Client: How can a binder cover greasy helical side chains while accommodating the acids and bases around them? That is the problem at this site on a Rhizobium phage tail assembly protein.

The target is: MDSSSLPAWATITYPLIFPVGDLTTLTFSEPNGEALEAIDELGIEEGKTPSVRQTMGLISALSGVPVETIRKFNQRDIKGAANALVPLVTGEPETSASP

The starting minibinder, 83 residues long, is: LSMLRLAKIILIVVVHANMDMIKQDLIAKAGGEGAEEIAKEAERIAQEMSKKYDKKLDEADRRGESFREVFRELGEALERVAN

A model of the two together, with the target as the first chain:
Amino acid sequence: MDSSSLPAWATITYPLIFPVGDLTTLTFSEPNGEALEAIDELGIEEGKTPSVRQTMGLISALSGVPVETIRKFNQRDIKGAANALVPLVTGEPETSASP
Amino acid sequence: LSMLRLAKIILIVVVHANMDMIKQDLIAKAGGEGAEEIAKEAERIAQEMSKKYDKKLDEADRRGESFREVFRELGEALERVAN
Repeated sequence: MDSSSLPAWATITYPLIFPVGDLTTLTFSEPNGEALEAIDELGIEEGKTPSVRQTMGLISALSGVPVETIRKFNQRDIKGAANALVPLVTGEPETSASP
Repeated sequence: LSMLRLAKIILIVVVHANMDMIKQDLIAKAGGEGAEEIAKEAERIAQEMSKKYDKKLDEADRRGESFREVFRELGEALERVAN
């Protein structure tokens, strides 16, 4: 599938609270096979607290941003990015509900 | 890696990321006092929530239902804990 022709609902954007260099937003998209393999290799297990490295790796695999850059994120942006991943598995755009 | 597996991975990461922020807010409000007890309680709640909603993902998958309601319920539960 051509990524430049994806429907708007197929991508999720997350604006960083604390930009890192030129990076001001993350864009998450449905993972391809390579991203899925990378996620599987993180070794995240149900019932176990994920390490910070595993959390950053998930964000990296789904955003295409190198983990080295994500390692520079403020913790509030790690949490925000994690929350922004939810629509990828629910199929709902990020704008559908208010808190 | 299946959509169920991906949903479970996102579930545990979301729960723990949110609980870690709640933990840090509570410790800051307490001026650092009781940090160990706050961290233990946050970990307990995170494990409890992860188990509960992991089962709900299994149920939704078995029924062929969307995971949307599970994550909506999770969001509401996390808000209750934060308040």

Consultant: Every structure and outcome here is a computed prediction, untested by experiment. Each round is compared with the baseline, the best design so far.

Client: The first round pairs I9V with R68L. Ile9 in helix 1 touches target Ile39, Ile44 and Leu58; Arg68 in helix 3 touches target Thr90 and Glu92. Would this variant bind less well?

Consultant: No, it is predicted to bind about as well, so the baseline stays. Both replacements keep those partners, which may explain the tolerance.

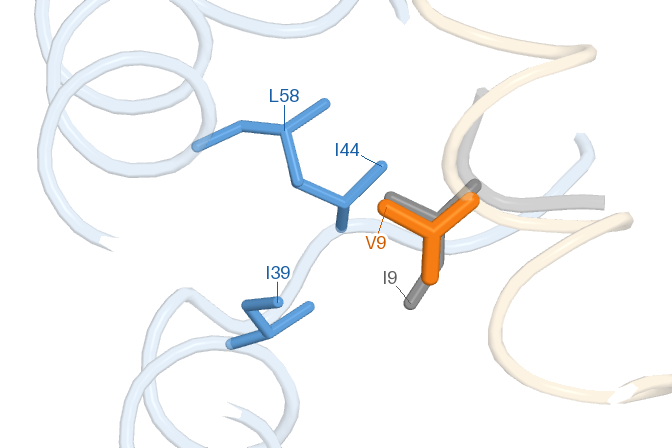
I9V beside target Ile39, Ile44 and Leu58, with the old side chain gray, the new one orange and target residues blue. In every panel, a dashed line is a polar contact in that particular model; the discussion ignores those that don't recur across predictions.

Client: Ser50 in helix 2 has no lasting target contact. Would S50Q disrupt binding?

Consultant: No, modelled binding looks undisturbed, and the baseline stands. Glutamine only grazes the target loop from Glu45 to Lys48, probably too lightly to matter.

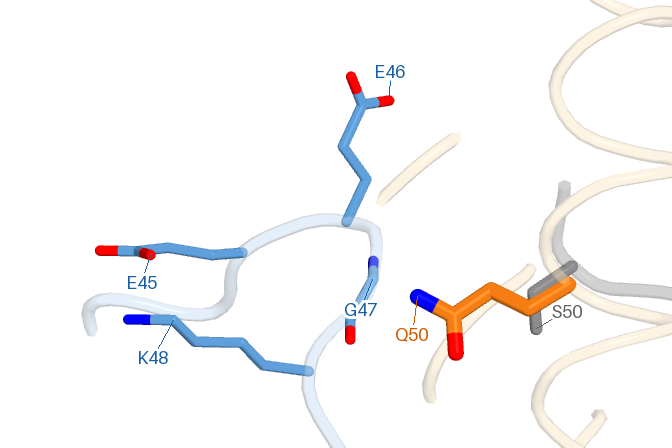
S50Q with target Glu45, Glu46, Gly47 and Lys48.

Client: His16 in helix 1 rests on target Thr49 and Pro50, and Phe71 in helix 3 on target Val86, Val89 and Thr90. Is H16T with F71I the better binder?

Consultant: No, it is predicted worse. Ile71 keeps its partners, but Thr16 loses target Pro50, and binder Met3, Leu6 and Ala7 all lose target Val89. The smaller side chains may change how helix 1 sits.

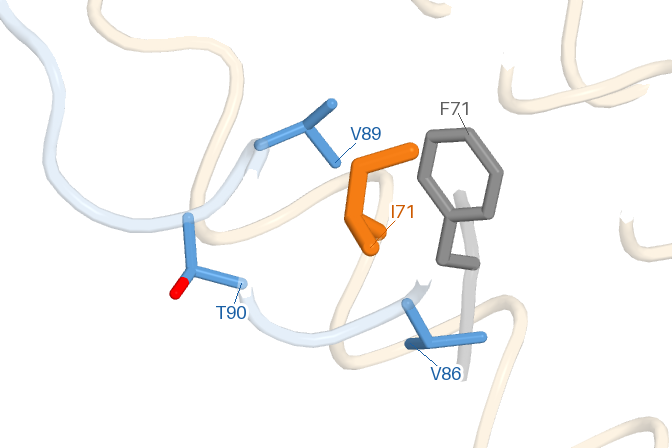
F71I with target Val86, Val89 and Thr90.

Client: Lys8 in helix 1 forms a salt bridge with target Glu46. Briefly, what is the expected effect of K8E?

Consultant: Essentially none is expected, so lysine stays. The substitution puts two negative charges close together, but water may screen them.

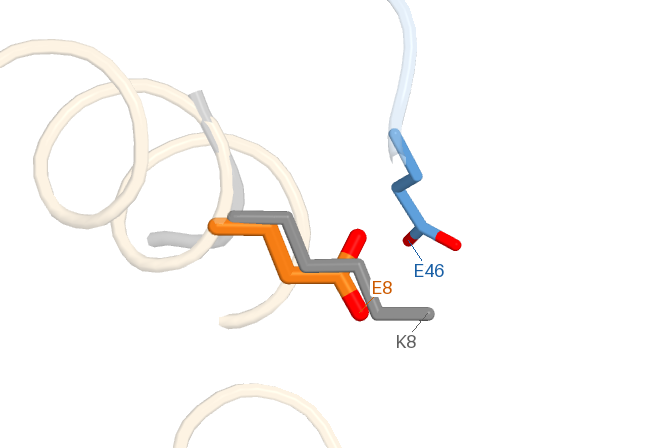
K8E with target Glu46.

Client: In helix 1, Arg5 hydrogen-bonds to the backbone of target Ile44, and Leu6 lies against target Ile39 and Val89. Does R5P with L6G weaken or strengthen the grip?

Consultant: It weakens the predicted grip. Pro5 makes no stable contact, and Gly6 only brushes target Val89. Both residues also tend to destabilize helices, so either could be responsible.

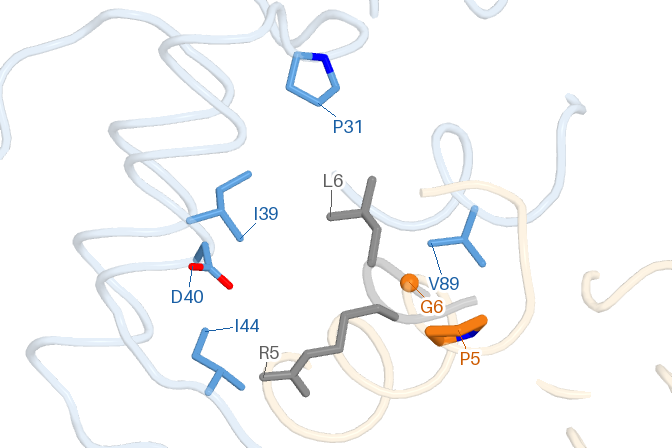
R5P and L6G with target Ile39, Asp40, Ile44 and Val89.

Client: Would H16T alone, replacing the histidine against target Thr49 and Pro50, bind less well than the baseline?

Consultant: No, about as well in the prediction, and it is not adopted. Threonine reaches both partners. The earlier loss therefore probably comes from F71I, alone or in combination.

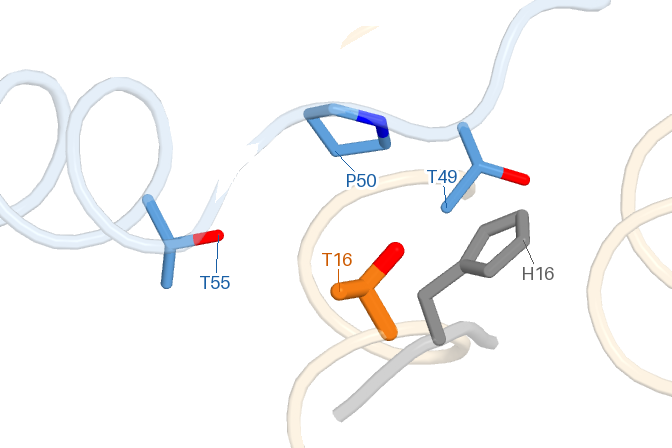
H16T with target Thr49, Pro50 and Thr55.

Client: In helix 1, Ile12 touches target Pro50 and Ala17 touches target Lys79. Would I12N with A17D disrupt binding?

Consultant: Yes, predicted binding suffers. Asp17 still meets target Lys79, but Asn12 shifts to target Lys48, and binder Val13 loses target Thr55 and Leu58. Added polarity may unsettle this nonpolar stretch.

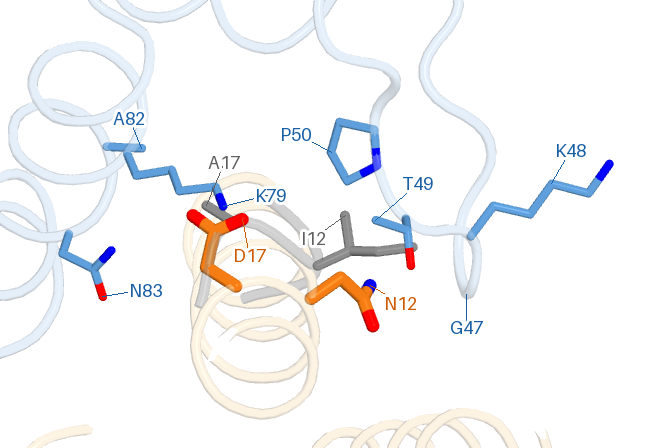
I12N and A17D with target Lys48, Pro50 and Lys79.

Client: Glu43 in helix 2 hydrogen-bonds to target Thr49. Is E43N predicted to be the better binder?

Consultant: No, it is predicted comparable, leaving the baseline unchanged. The shorter asparagine hardly reaches that threonine, suggesting the bond contributes little.

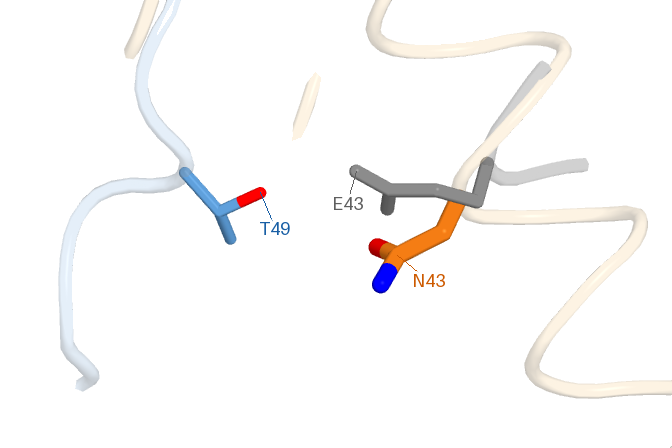
E43N with target Thr49.

Client: Binder Leu6 contacts target Ile39 and Val89, and binder Arg68 contacts target Thr90 and Glu92. What should I expect from L6D with R68H?

Consultant: Binding is expected to fall sharply. Asp6 scarcely meets target Val89, which binder Met3 and Ala7 lose, and His68 keeps only target Glu92. A charge facing a greasy patch is a likely cause, though the round does not separate the substitutions.

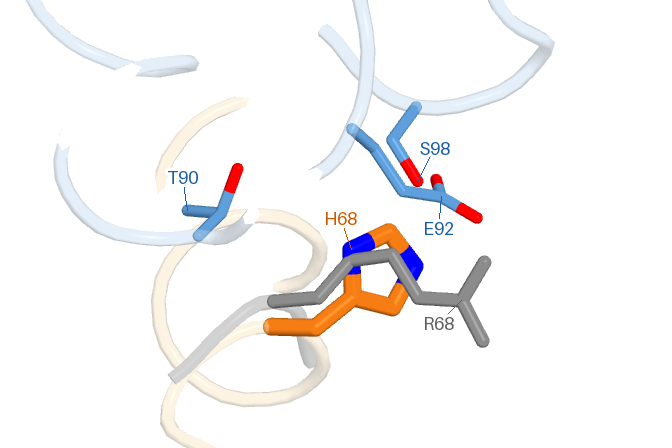
R68H with target Thr90, Glu92 and Ser98.

Client: In helix 1, Ala17 touches target Lys79, and Gln24 hydrogen-bonds to target Gln75. Does A17L with Q24N loosen or tighten the hold?

Consultant: It loosens the modelled hold. Leu17 stays against the lysine, but Asn24 loses the bond, and binder Val13, Asn18 and Met21 each give up a contact. Crowding by leucine or the shorter reach of asparagine could explain it.

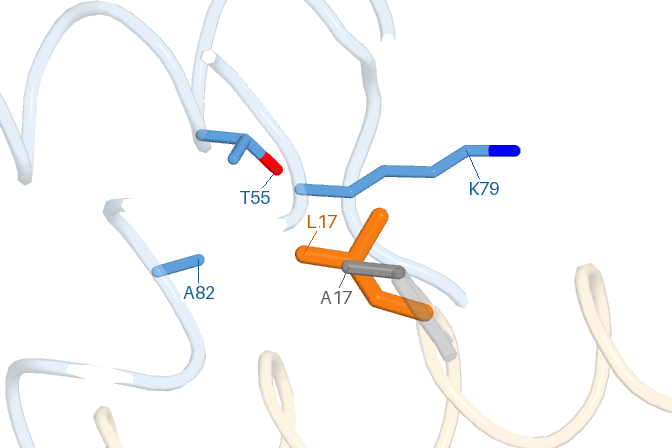
A17L with target Thr55, Lys79 and Ala82.

Client: Met21 in helix 1 lies across target Gln75, Arg76 and Lys79, while Gly32, in a binder loop, has no regular partner. Would M21F with G32E bind less well?

Consultant: No, computed binding is similar, and neither is kept. Phe21 retains target Arg76 and Lys79, perhaps enough to stand in for methionine, and Glu32 remains unengaged.

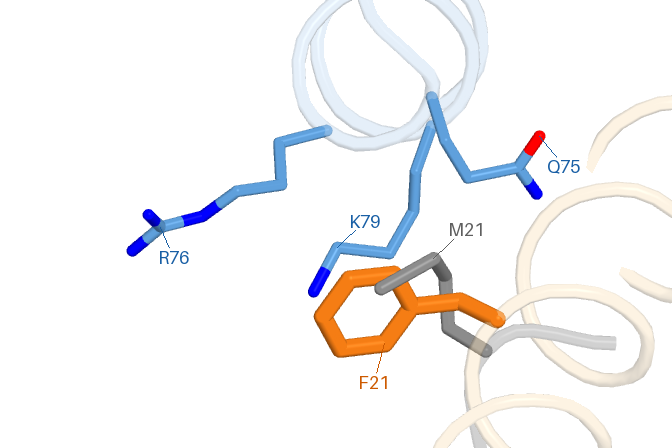
M21F with target Gln75, Arg76 and Lys79.

Client: Val13 in helix 1 nestles among target Pro50, Thr55 and Leu58. Asp54 in helix 2 sits near the like charge of target Glu46. Would V13K with D54R disrupt binding?

Consultant: Yes, severely, according to the prediction. Lys13 keeps only target Thr55, Arg54 skims target Gly47, and neighboring binder residues lose target Pro50 and Leu58. A long, charged lysine probably fits this nonpolar spot poorly, although arginine may contribute.

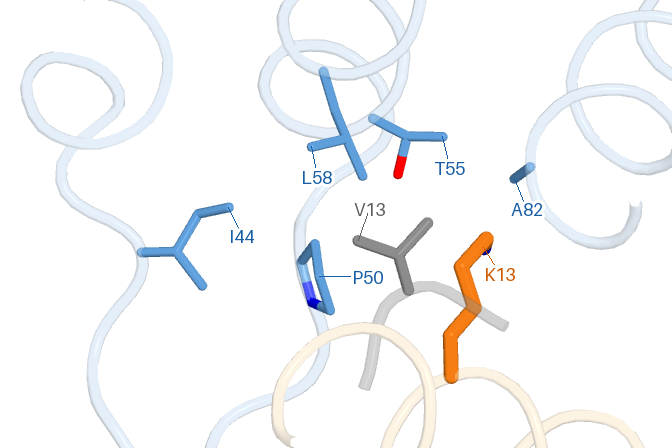
V13K with target Pro50, Thr55 and Leu58.

Client: Asp20 in helix 1 hydrogen-bonds to target Gln75, and Lys52 in helix 2 has no consistent contact. Is D20Q with K52Y the better binder?

Consultant: Yes, it is predicted better, and both enter the baseline. Neither new residue steadily touches the target, so the contacts do not explain the gain.

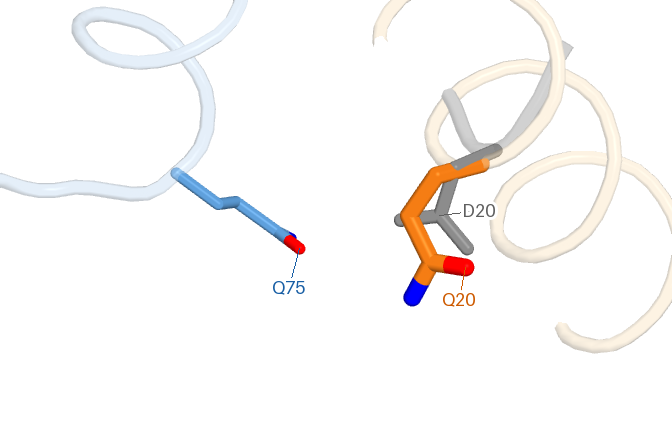
D20Q with target Gln75.

Client: In that baseline, Leu1 in the binder's opening loop touches target Leu36, Ile39 and Asp40. In short, what does L1M do?

Consultant: It is expected to enhance binding and is carried forward. Methionine has the same partners; its flexible chain may simply fit them more comfortably.

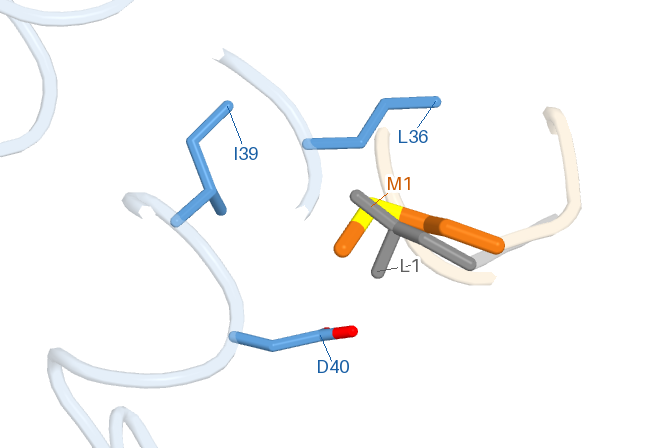
L1M with target Leu36, Ile39 and Asp40.

Client: Val15 in helix 1 has no persistent contact, and binder Asp54 still faces target Glu46. Does V15I with D54I weaken or strengthen the grip?

Consultant: It strengthens the predicted grip, and both join the baseline. Ile54 leans on target Glu46, binder Ile12 gains target Ile44, and Ile15 remains unengaged. Trading repulsion for packing plausibly helps, but an indirect effect of V15I is also possible.

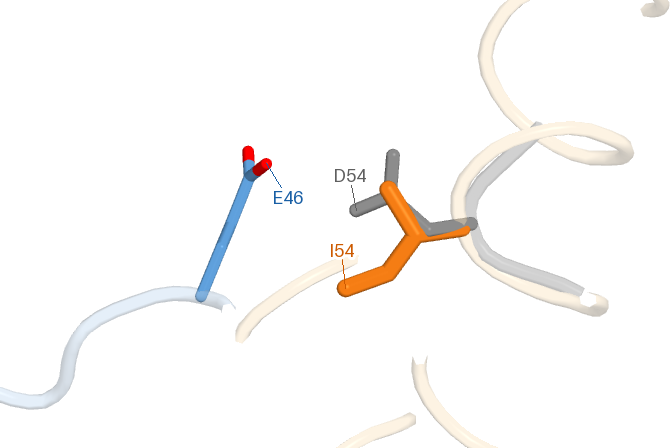
D54I with target Glu46.

Client: Asn18 in helix 1 touches target Lys79 and hydrogen-bonds to target Asn83. Would N18Y bind less well?

Consultant: Yes, it is predicted to bind less well, so asparagine stays. Tyrosine keeps the lysine contact but loses the hydrogen bond, which seems to suit a compact amide. A new salt bridge from binder Asp25 to target Arg76 apparently does not compensate.

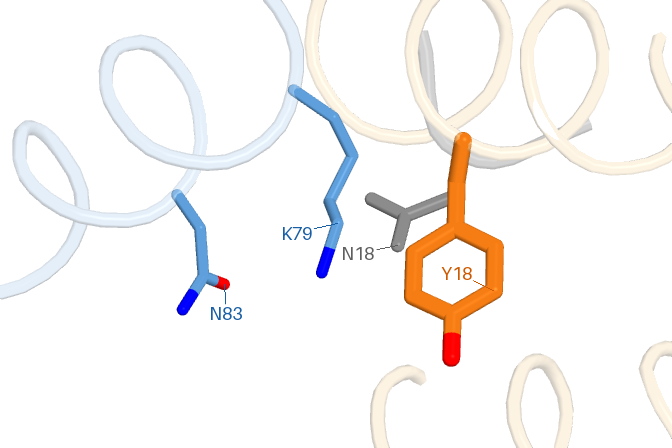
N18Y with target Lys79 and Asn83.

Client: Which design comes out best overall?

Consultant: The one carrying L1M, V15I, D20Q, K52Y and D54I. It is predicted to bind far better than the start, with a confidently modelled interface.

Its sequence is: MSMLRLAKIILIVVIHANMQMIKQDLIAKAGGEGAEEIAKEAERIAQEMSKYYIKKLDEADRRGESFREVFRELGEALERVAN

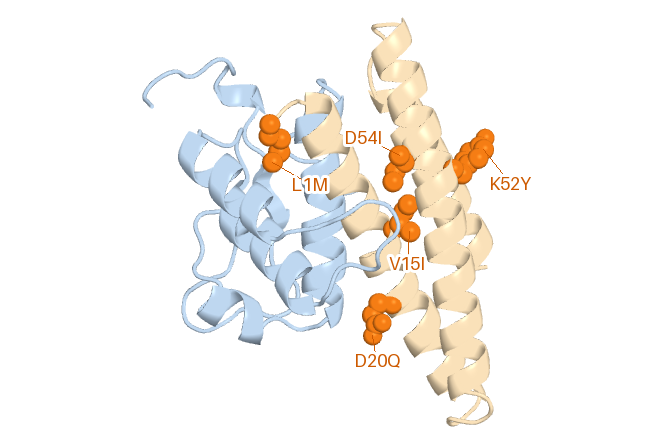
The whole final complex, with the target pale blue, the binder pale orange and side chains that differ from the start as orange spheres.

Client: What does this target want from a binder?

Consultant: The predictions favor a nonpolar face on helix 1. Binder Met3, Leu6, Ala7 and Ile10 gather around target Val89, joined by Phe71 from helix 3, where a large ring seems preferred. Binder Ile9, Ile12 and Val13 together cover target Ile44, Pro50 and Leu58.

Around that core, they favor methionine at binder position 1 and asparagine at 18, bonded to target Asn83. Isoleucine at 54 looks useful, though it is supported only together with Ile15, just as Gln20 and Tyr52 are supported only as a pair. Binder positions 8, 16, 43 and 50 tolerate the substitutions tried.

The likely things to avoid are charges at binder positions 6 and 13, polar replacements at 12 and 17, and proline or glycine early in helix 1, all inferred from paired substitutions. Tyrosine at 18 lowers predicted binding by itself.